Researcher: Which surface of the target, the sulfur relay protein TusB/DsrH from Pseudoteredinibacter isoporae, does this nanobody cover?

Target: MSSLHILNTANSEPWQSCQTLCQAGDAIVFYADGVALTLQEERLRDLIDKGVKCYALQDDCLARGLSPKPDLLELIDYDIWVSLSTQYKNSPNWS

Starting nanobody: DVQLVESGGGLVQPGGSLRLSCAASESISSFPGMAWYRQGPGEQRELVAVIYSSGNTYYADSVKGRFTISRDNAKNMVYLLMSNLRPEDTAVYYCNRSERGPWGQGTQVTVSS

Predicted structure:
């Protein structure tokens, strides 16, 4: 079973570590300040090519004036996040 | 690399309908999402619709309520059902997973009276 990785900051070290450890079939949820990472479009495309699915909390993006590209990630709410959590083995936090 | 072949385009009158198909050379169930794009004469390619692995969808404002994206994982197919077509929908339509090449040849949709 794959992991659902959680990012709530835009700090480079946790982000780099997460990218390195993600495997095909894993997913990433960006929320809070972590939604700023969705601006790194080429990094998101690299993750897609690796077989990693990306999600961002819609309200946190709106609060920060961010409009991530819909073909790079899915915008979600907390209900969808709960549903995703049931589909993965664990949900490690990176901060 | 995944090969993608678009089909189903044609000439249609305003108000008409078409269903576009995208055949993938690999299983599409492993992709985070599949999308349709279009490029009109002299314009940049633009995102039209996305279907995510979750089954949720996204539509550009210009096509909301008129277009429906769907997929059949068993057949490795993605579809775009276009209804109530307008002359502004005239374009070459492409499918892709993230706007990263290679692109297929596309399928021409022409809406003209």
């Amino acid at each position: 079973m794959s992991s659902l990785h959680i990012l709530n900051t835009a700090n480079s070290e946790p982000w780099q570590s997460c990218q390195t450890l993600c495997q095909a079939g894993d997913a990433i949820v960006f929320y809070a300040d972590g939604v700023a990472l969705t601006l790194q479009e080429e990094r998101l495309r690299d993750l897609i090519d690796k077989g990693v699915k990306c999600y961002a909390l819609q309200d946190d993006c709106l609060a920060r004036g961010l409009s991530p590209k819909p073909d790079l990630l899915e915008l979600i709410d907390y209900d969808i996040w709960v549903s995703l959590s049931t589909q993965y083995k664990n949900s490690p936090n990176w901060s | 690399d995944v090969q993608l072949v678009e089909s189903g385009g044609g000439l249609v009158q305003p108000g008409g309908s078409l269903r576009l198909s995208c055949a993938a050379s690999e299983s599409i169930s492993s992709f985070p999402g599949m999308a349709w794009y279009r490029q009109g004469p002299g314009e940049q390619r633009e995102l039209v619709a996305v279907i995510y692995s979750s089954g949720n969808t996204y539509y550009a404002d210009s096509v909301k309520g008129r277009f429906t994206i769907s997929r059949d994982n068993a057949k490795n197919m993605v579809y775009l059902l276009m209804s109530n077509l307008r002359p502004e929908d005239t374009a070459v339509y492409y499918c892709n997973r993230s706007e990263r090449g290679p692109w297929g040849q596309g399928t021409q949709v022409t809406v003209s009276s």

Modeller: It covers a charged helix bearing E42, R45, D46, I48 and D49, a loop with P70 and D71, and strands carrying K53 and E74. Numbering runs sequentially along each chain, without an antibody scheme. All structures and outcomes here are computed, not measured.

Researcher: What does S98Q/E99R do in the binder's CDR3?

Modeller: Predicted binding is greatly reduced, and no reliable pose emerges. S98 touched target I48 and hydrogen-bonded through its backbone to R45, while E99 salt-bridged R45. An arginine might repel R45, but the changes cannot be judged separately.

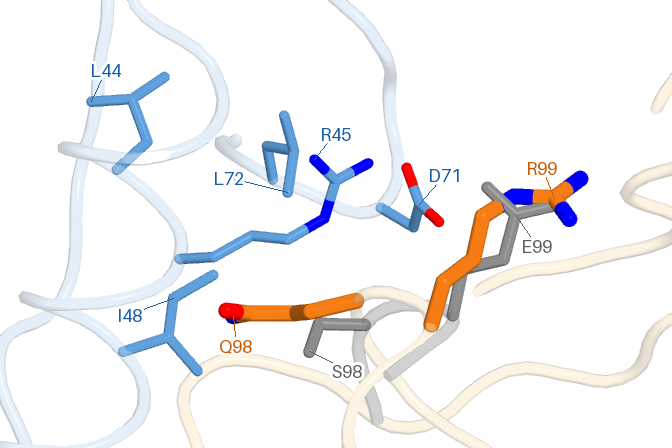
S98Q/E99R overlaid on the earlier pose near target R45, I48 and D71, with old side chains gray, new ones orange and target residues blue. Here and below, any dashes link polar atoms that lie close in one sampled model; the discussion ignores those that don't recur across predictions.

Researcher: And N56R, in CDR2?

Modeller: It improves predicted binding and becomes the working design. The asparagine hydrogen-bonded to target E74; arginine forms a salt bridge there and reaches I80. Its charge and length probably outweigh the loss of binder S54's bond to E74 and binder Y52's packing against P70.

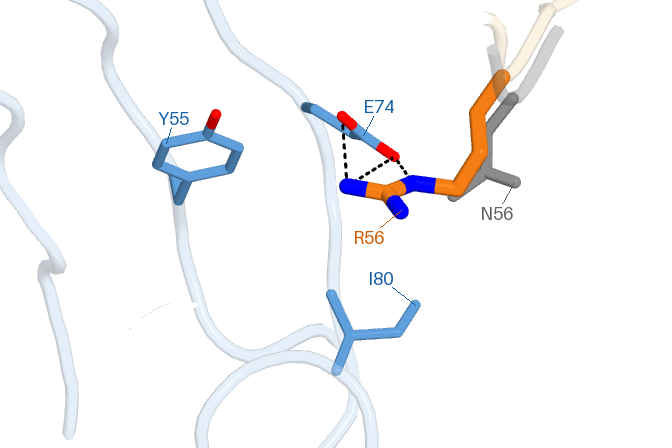
N56R with target Y55, E74 and I80.

Researcher: How does Y52W fare in the same loop?

Modeller: Predicted binding is reduced. Tryptophan keeps tyrosine's hydrogen bonds to the target backbone at P70 and L73 and adds packing there, while framework Y37 loses packing against target D71. The contacts do not clearly explain the decline.

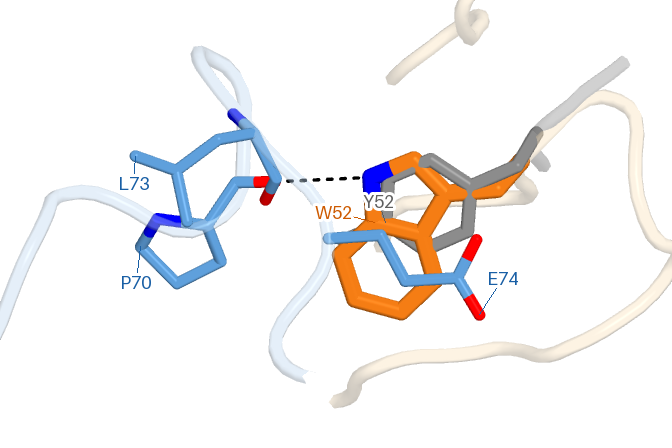
Y52W with target P70, L73 and E74.

Researcher: What about S98H/E99D?

Modeller: With this pair predicted binding is improved, so it joins R56 in the working design. Histidine trades serine's backbone bond for packing against target R45, I48 and D49 and a hydrogen bond to D49. D99 keeps the salt bridge to R45, and binder R97 gains packing on the helix. A snugger fit seems likely, though neither change alone can take the credit.

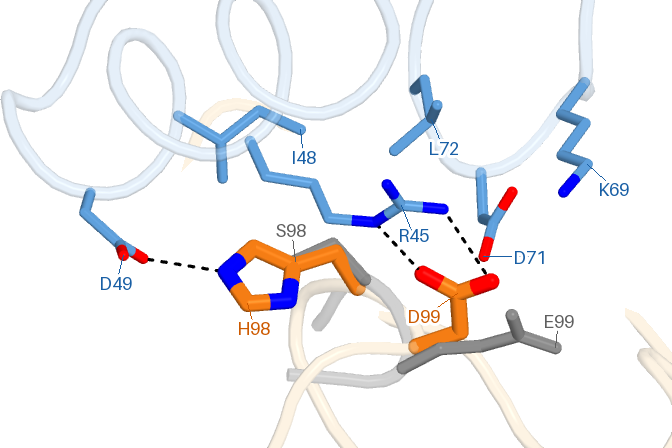
S98H/E99D with target R45, I48, D49 and D71.

Researcher: What follows from S53R/R56N in CDR2?

Modeller: Predicted binding is sharply reduced, and the nanobody adopts a different pose. Binder S53 hydrogen-bonded to target K53; arginine puts a like charge beside that lysine, although it pairs with E74. The restored N56 gives up its predecessor's E74 salt bridge and bonds to target Q58 and the L75 backbone. Both changes may contribute.

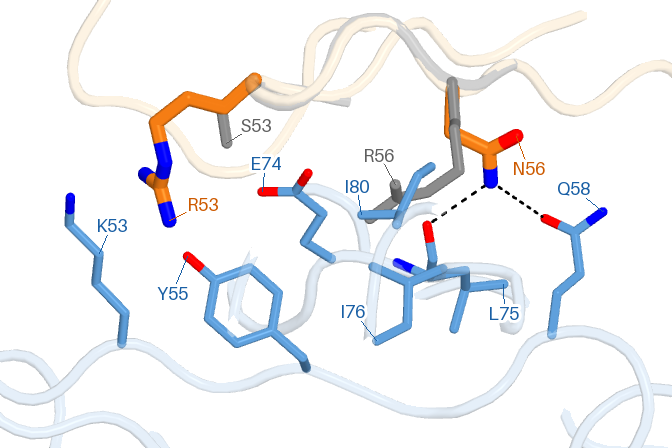
S53R/R56N near target K53, Q58, E74 and L75, with the old binder overlaid on the new pose.

Researcher: And H98D on its own?

Modeller: It leaves predicted binding much reduced. Histidine's contacts with target R45, I48 and D49 vanish, the pose shifts, and the aspartate ends up near target E41. A negative charge probably suits this acid-rich helix poorly.

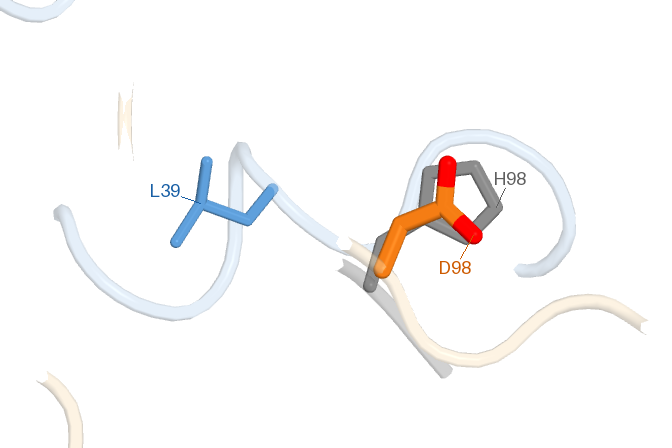
H98D near target L39, with the old binder overlaid on the new pose.

Researcher: What does the trial of Y52D/R97A show?

Modeller: Predicted binding is heavily reduced, with no dependable placement. The changes remove both the tyrosine that bonded to the target's loop backbone and the arginine that salt-bridged D49. Either loss could be responsible.

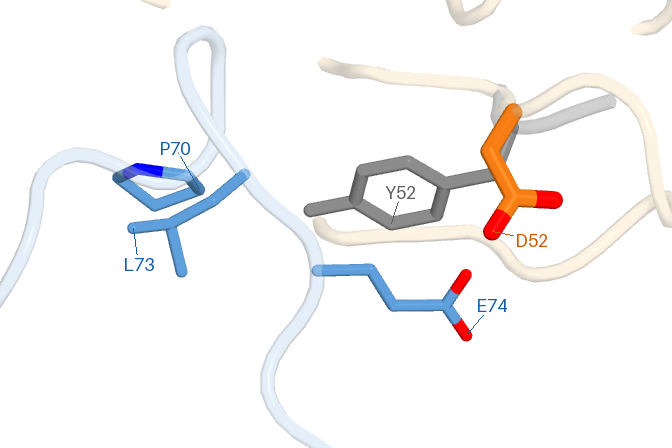
Y52D overlaid on the earlier pose near target P70, L73 and E74.

Researcher: How about R100Y in CDR3?

Modeller: Here predicted binding is greatly reduced. The arginine salt-bridged target E42, D46 and D49 and lay against R45. Tyrosine only grazes E41 and D71, and binder R97 loses its packing too. The acidic cluster appears to need a positive partner.

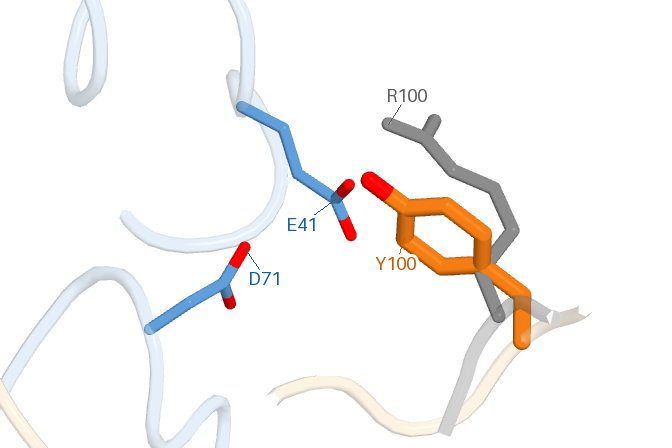
R100Y near target E41 and D71, with the old binder overlaid on the new pose.

Researcher: And next door, D99R?

Modeller: That reduces predicted binding. Aspartate paired with target R45 despite lying near the like-charged D71. Arginine pairs with D71 instead, but sits near target K69, and binder R97 loses packing. R45 seems the more valuable partner.

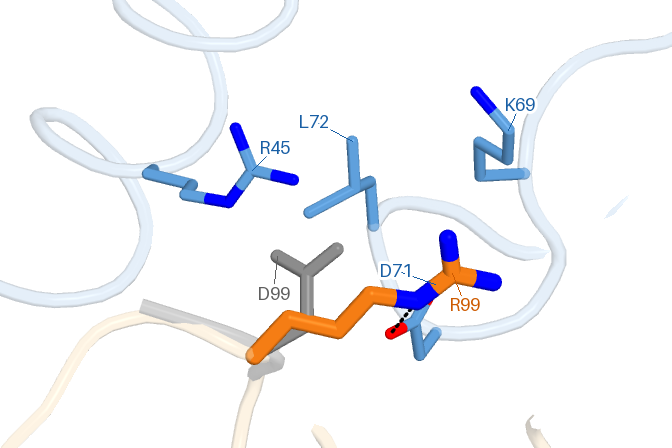
D99R with target R45, K69 and D71.

Researcher: What happens with Y58P in CDR2?

Modeller: Predicted binding is severely reduced, and the complex has no trustworthy pose. Tyrosine rested against target P70. Proline lacks that reach and may also distort the binder's backbone.

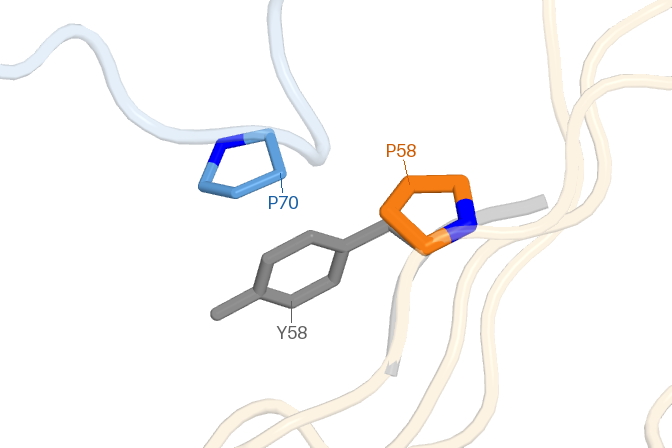
Y58P overlaid on the earlier pose near target P70.

Researcher: And Y58M/R100S?

Modeller: Together they reduce predicted binding, though less than R100Y does. Methionine preserves the packing against target P70, but serine loses the salt bridges to the helix and merely brushes R45. That is the likelier cost, and new bonds from binder R56 to the target's L75 backbone and from binder D99 to target K69 do not make up for it.

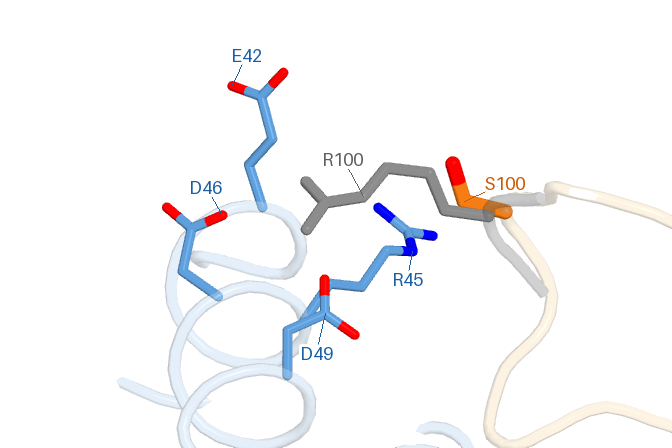
R100S with target E42, R45, D46 and D49.

Researcher: Where does R56M/R97I lead?

Modeller: To greatly reduced predicted binding, without a credible pose. These arginines paired with target E74 and D49 respectively. Hydrophobic replacements could still pack but cannot form salt bridges; which loss matters more is unresolved.

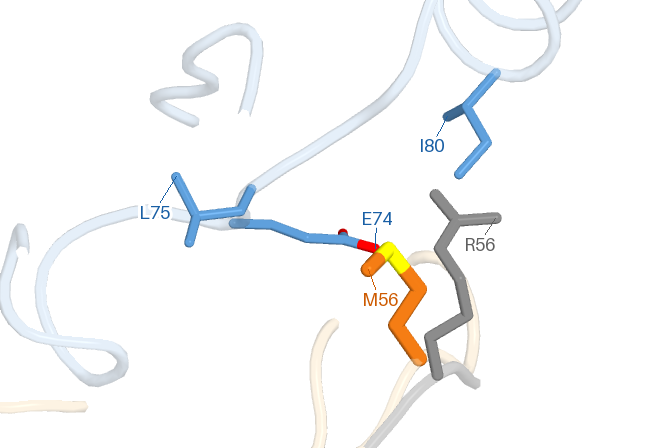
R56M overlaid on the earlier pose near target E74, L75 and I80.

Researcher: What is the effect of Y58R?

Modeller: Predicted binding is again much reduced, and the pose is uncertain. Tyrosine's contact with target P70 was packing, which methionine could also supply. A charged side chain is probably a poor cover for that nonpolar ring.

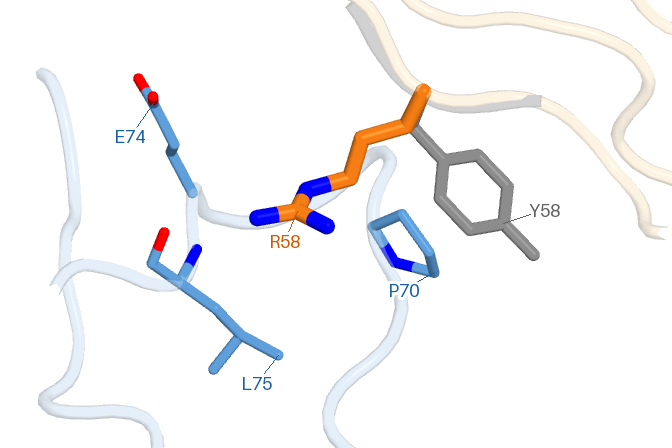
Y58R overlaid on the earlier pose near target P70, E74 and L75.

Researcher: How does V50I/D99N compare?

Modeller: Its predicted binding is reduced. In CDR2, isoleucine lies against target P70 and D71 just as valine did. Neutral N99 loses the salt bridge to target R45, and binder R97 loses packing. The missing charge is the likelier cause, consistent with D99R, though it is not isolated here.

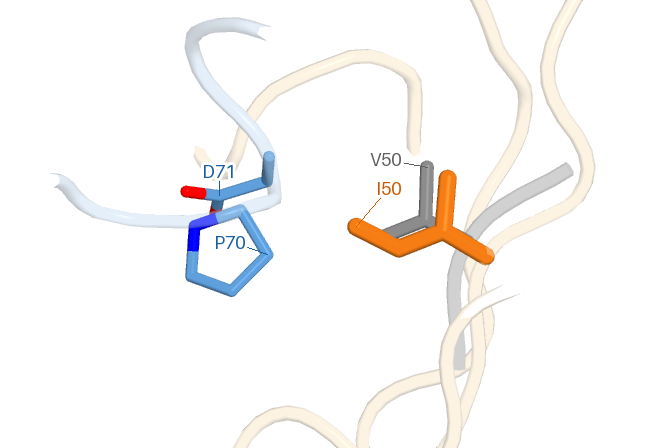
V50I with target P70 and D71.

Researcher: What about P32V, in CDR1?

Modeller: Predicted binding is improved, and the working design takes up this change. Proline touched target I48 and K53; valine sits against K53, Y55 and L73. Binder S29 gains a backbone bond to K53 and S54 regains its bond to E74, while binder Y52 and S53 lose bonds to L73 and K53 respectively. Valine may fit this partly hydrophobic patch better, or let the loop settle differently.

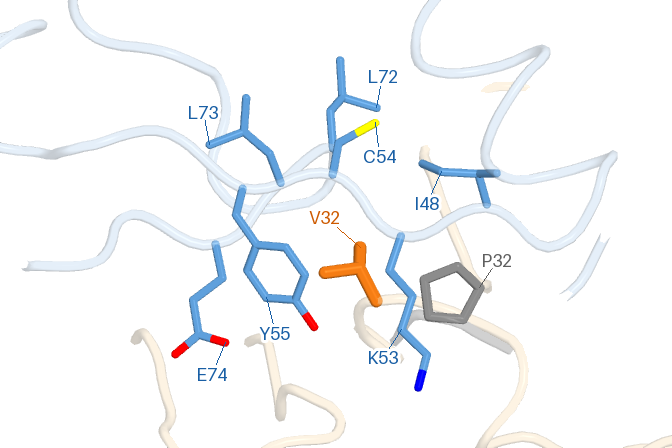
P32V with target I48, K53, Y55 and L73.

Researcher: And S53Y/S54N in CDR2?

Modeller: The pair strongly reduces predicted binding and shifts the pose. Binder S53 only skimmed target K53 and Y55, and tyrosine only skims I80. Asparagine loses S54's bond to target E74 without finding a stable replacement, and binder S29 loses its bond to K53. The larger side chains may crowd this turn, but their separate effects are unknown.

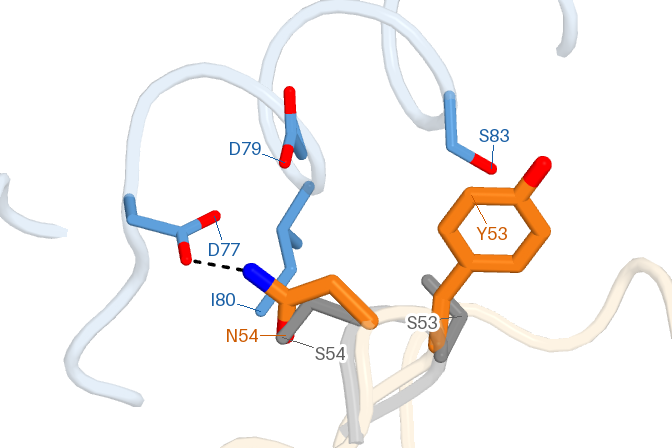
S53Y/S54N near target D77, D79 and I80, with the old binder overlaid on the new pose.

Researcher: Which design comes out best overall?

Modeller: The one carrying P32V/N56R/S98H/E99D. Its predicted binding is greatly improved over the start, and its interface is modelled with confidence.

Final nanobody: DVQLVESGGGLVQPGGSLRLSCAASESISSFVGMAWYRQGPGEQRELVAVIYSSGRTYYADSVKGRFTISRDNAKNMVYLLMSNLRPEDTAVYYCNRHDRGPWGQGTQVTVSS

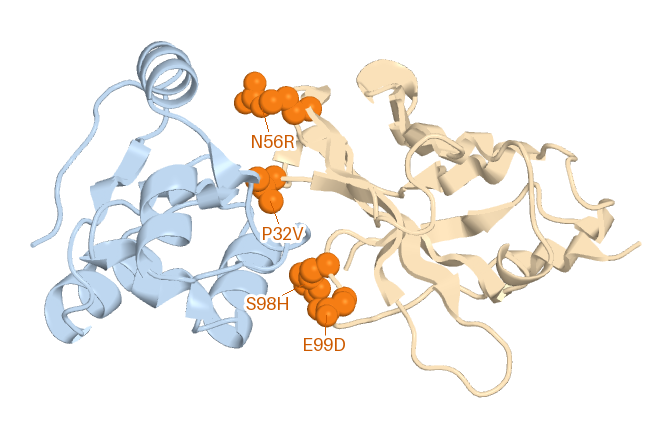
The whole final complex, with the target pale blue, the binder pale orange and side chains that differ from the start as orange spheres.

Researcher: So what does this target want from a binder?

Modeller: The predictions favor matched charges along the target's helix: binder R100 facing E42, D46 and D49, R97 facing D49, and an acid at 99 facing R45, with H98 packed among them. On the target's strands, they favor binder R56 reaching E74 and I80, and hydrophobic V32 against Y55 and L73. The target's P70 and D71 loop is held by binder Y37, L47, V50, Y52 and Y58, mostly through uncharged packing, with hydrogen bonds from Y37 and Y52.

They argue against an acid at binder position 98, losing the acid at 99 or the arginine at 100, tryptophan at 52, and proline or arginine at 58. On the weaker evidence of paired changes, they also favor keeping R97 and the small serines at 53 and 54.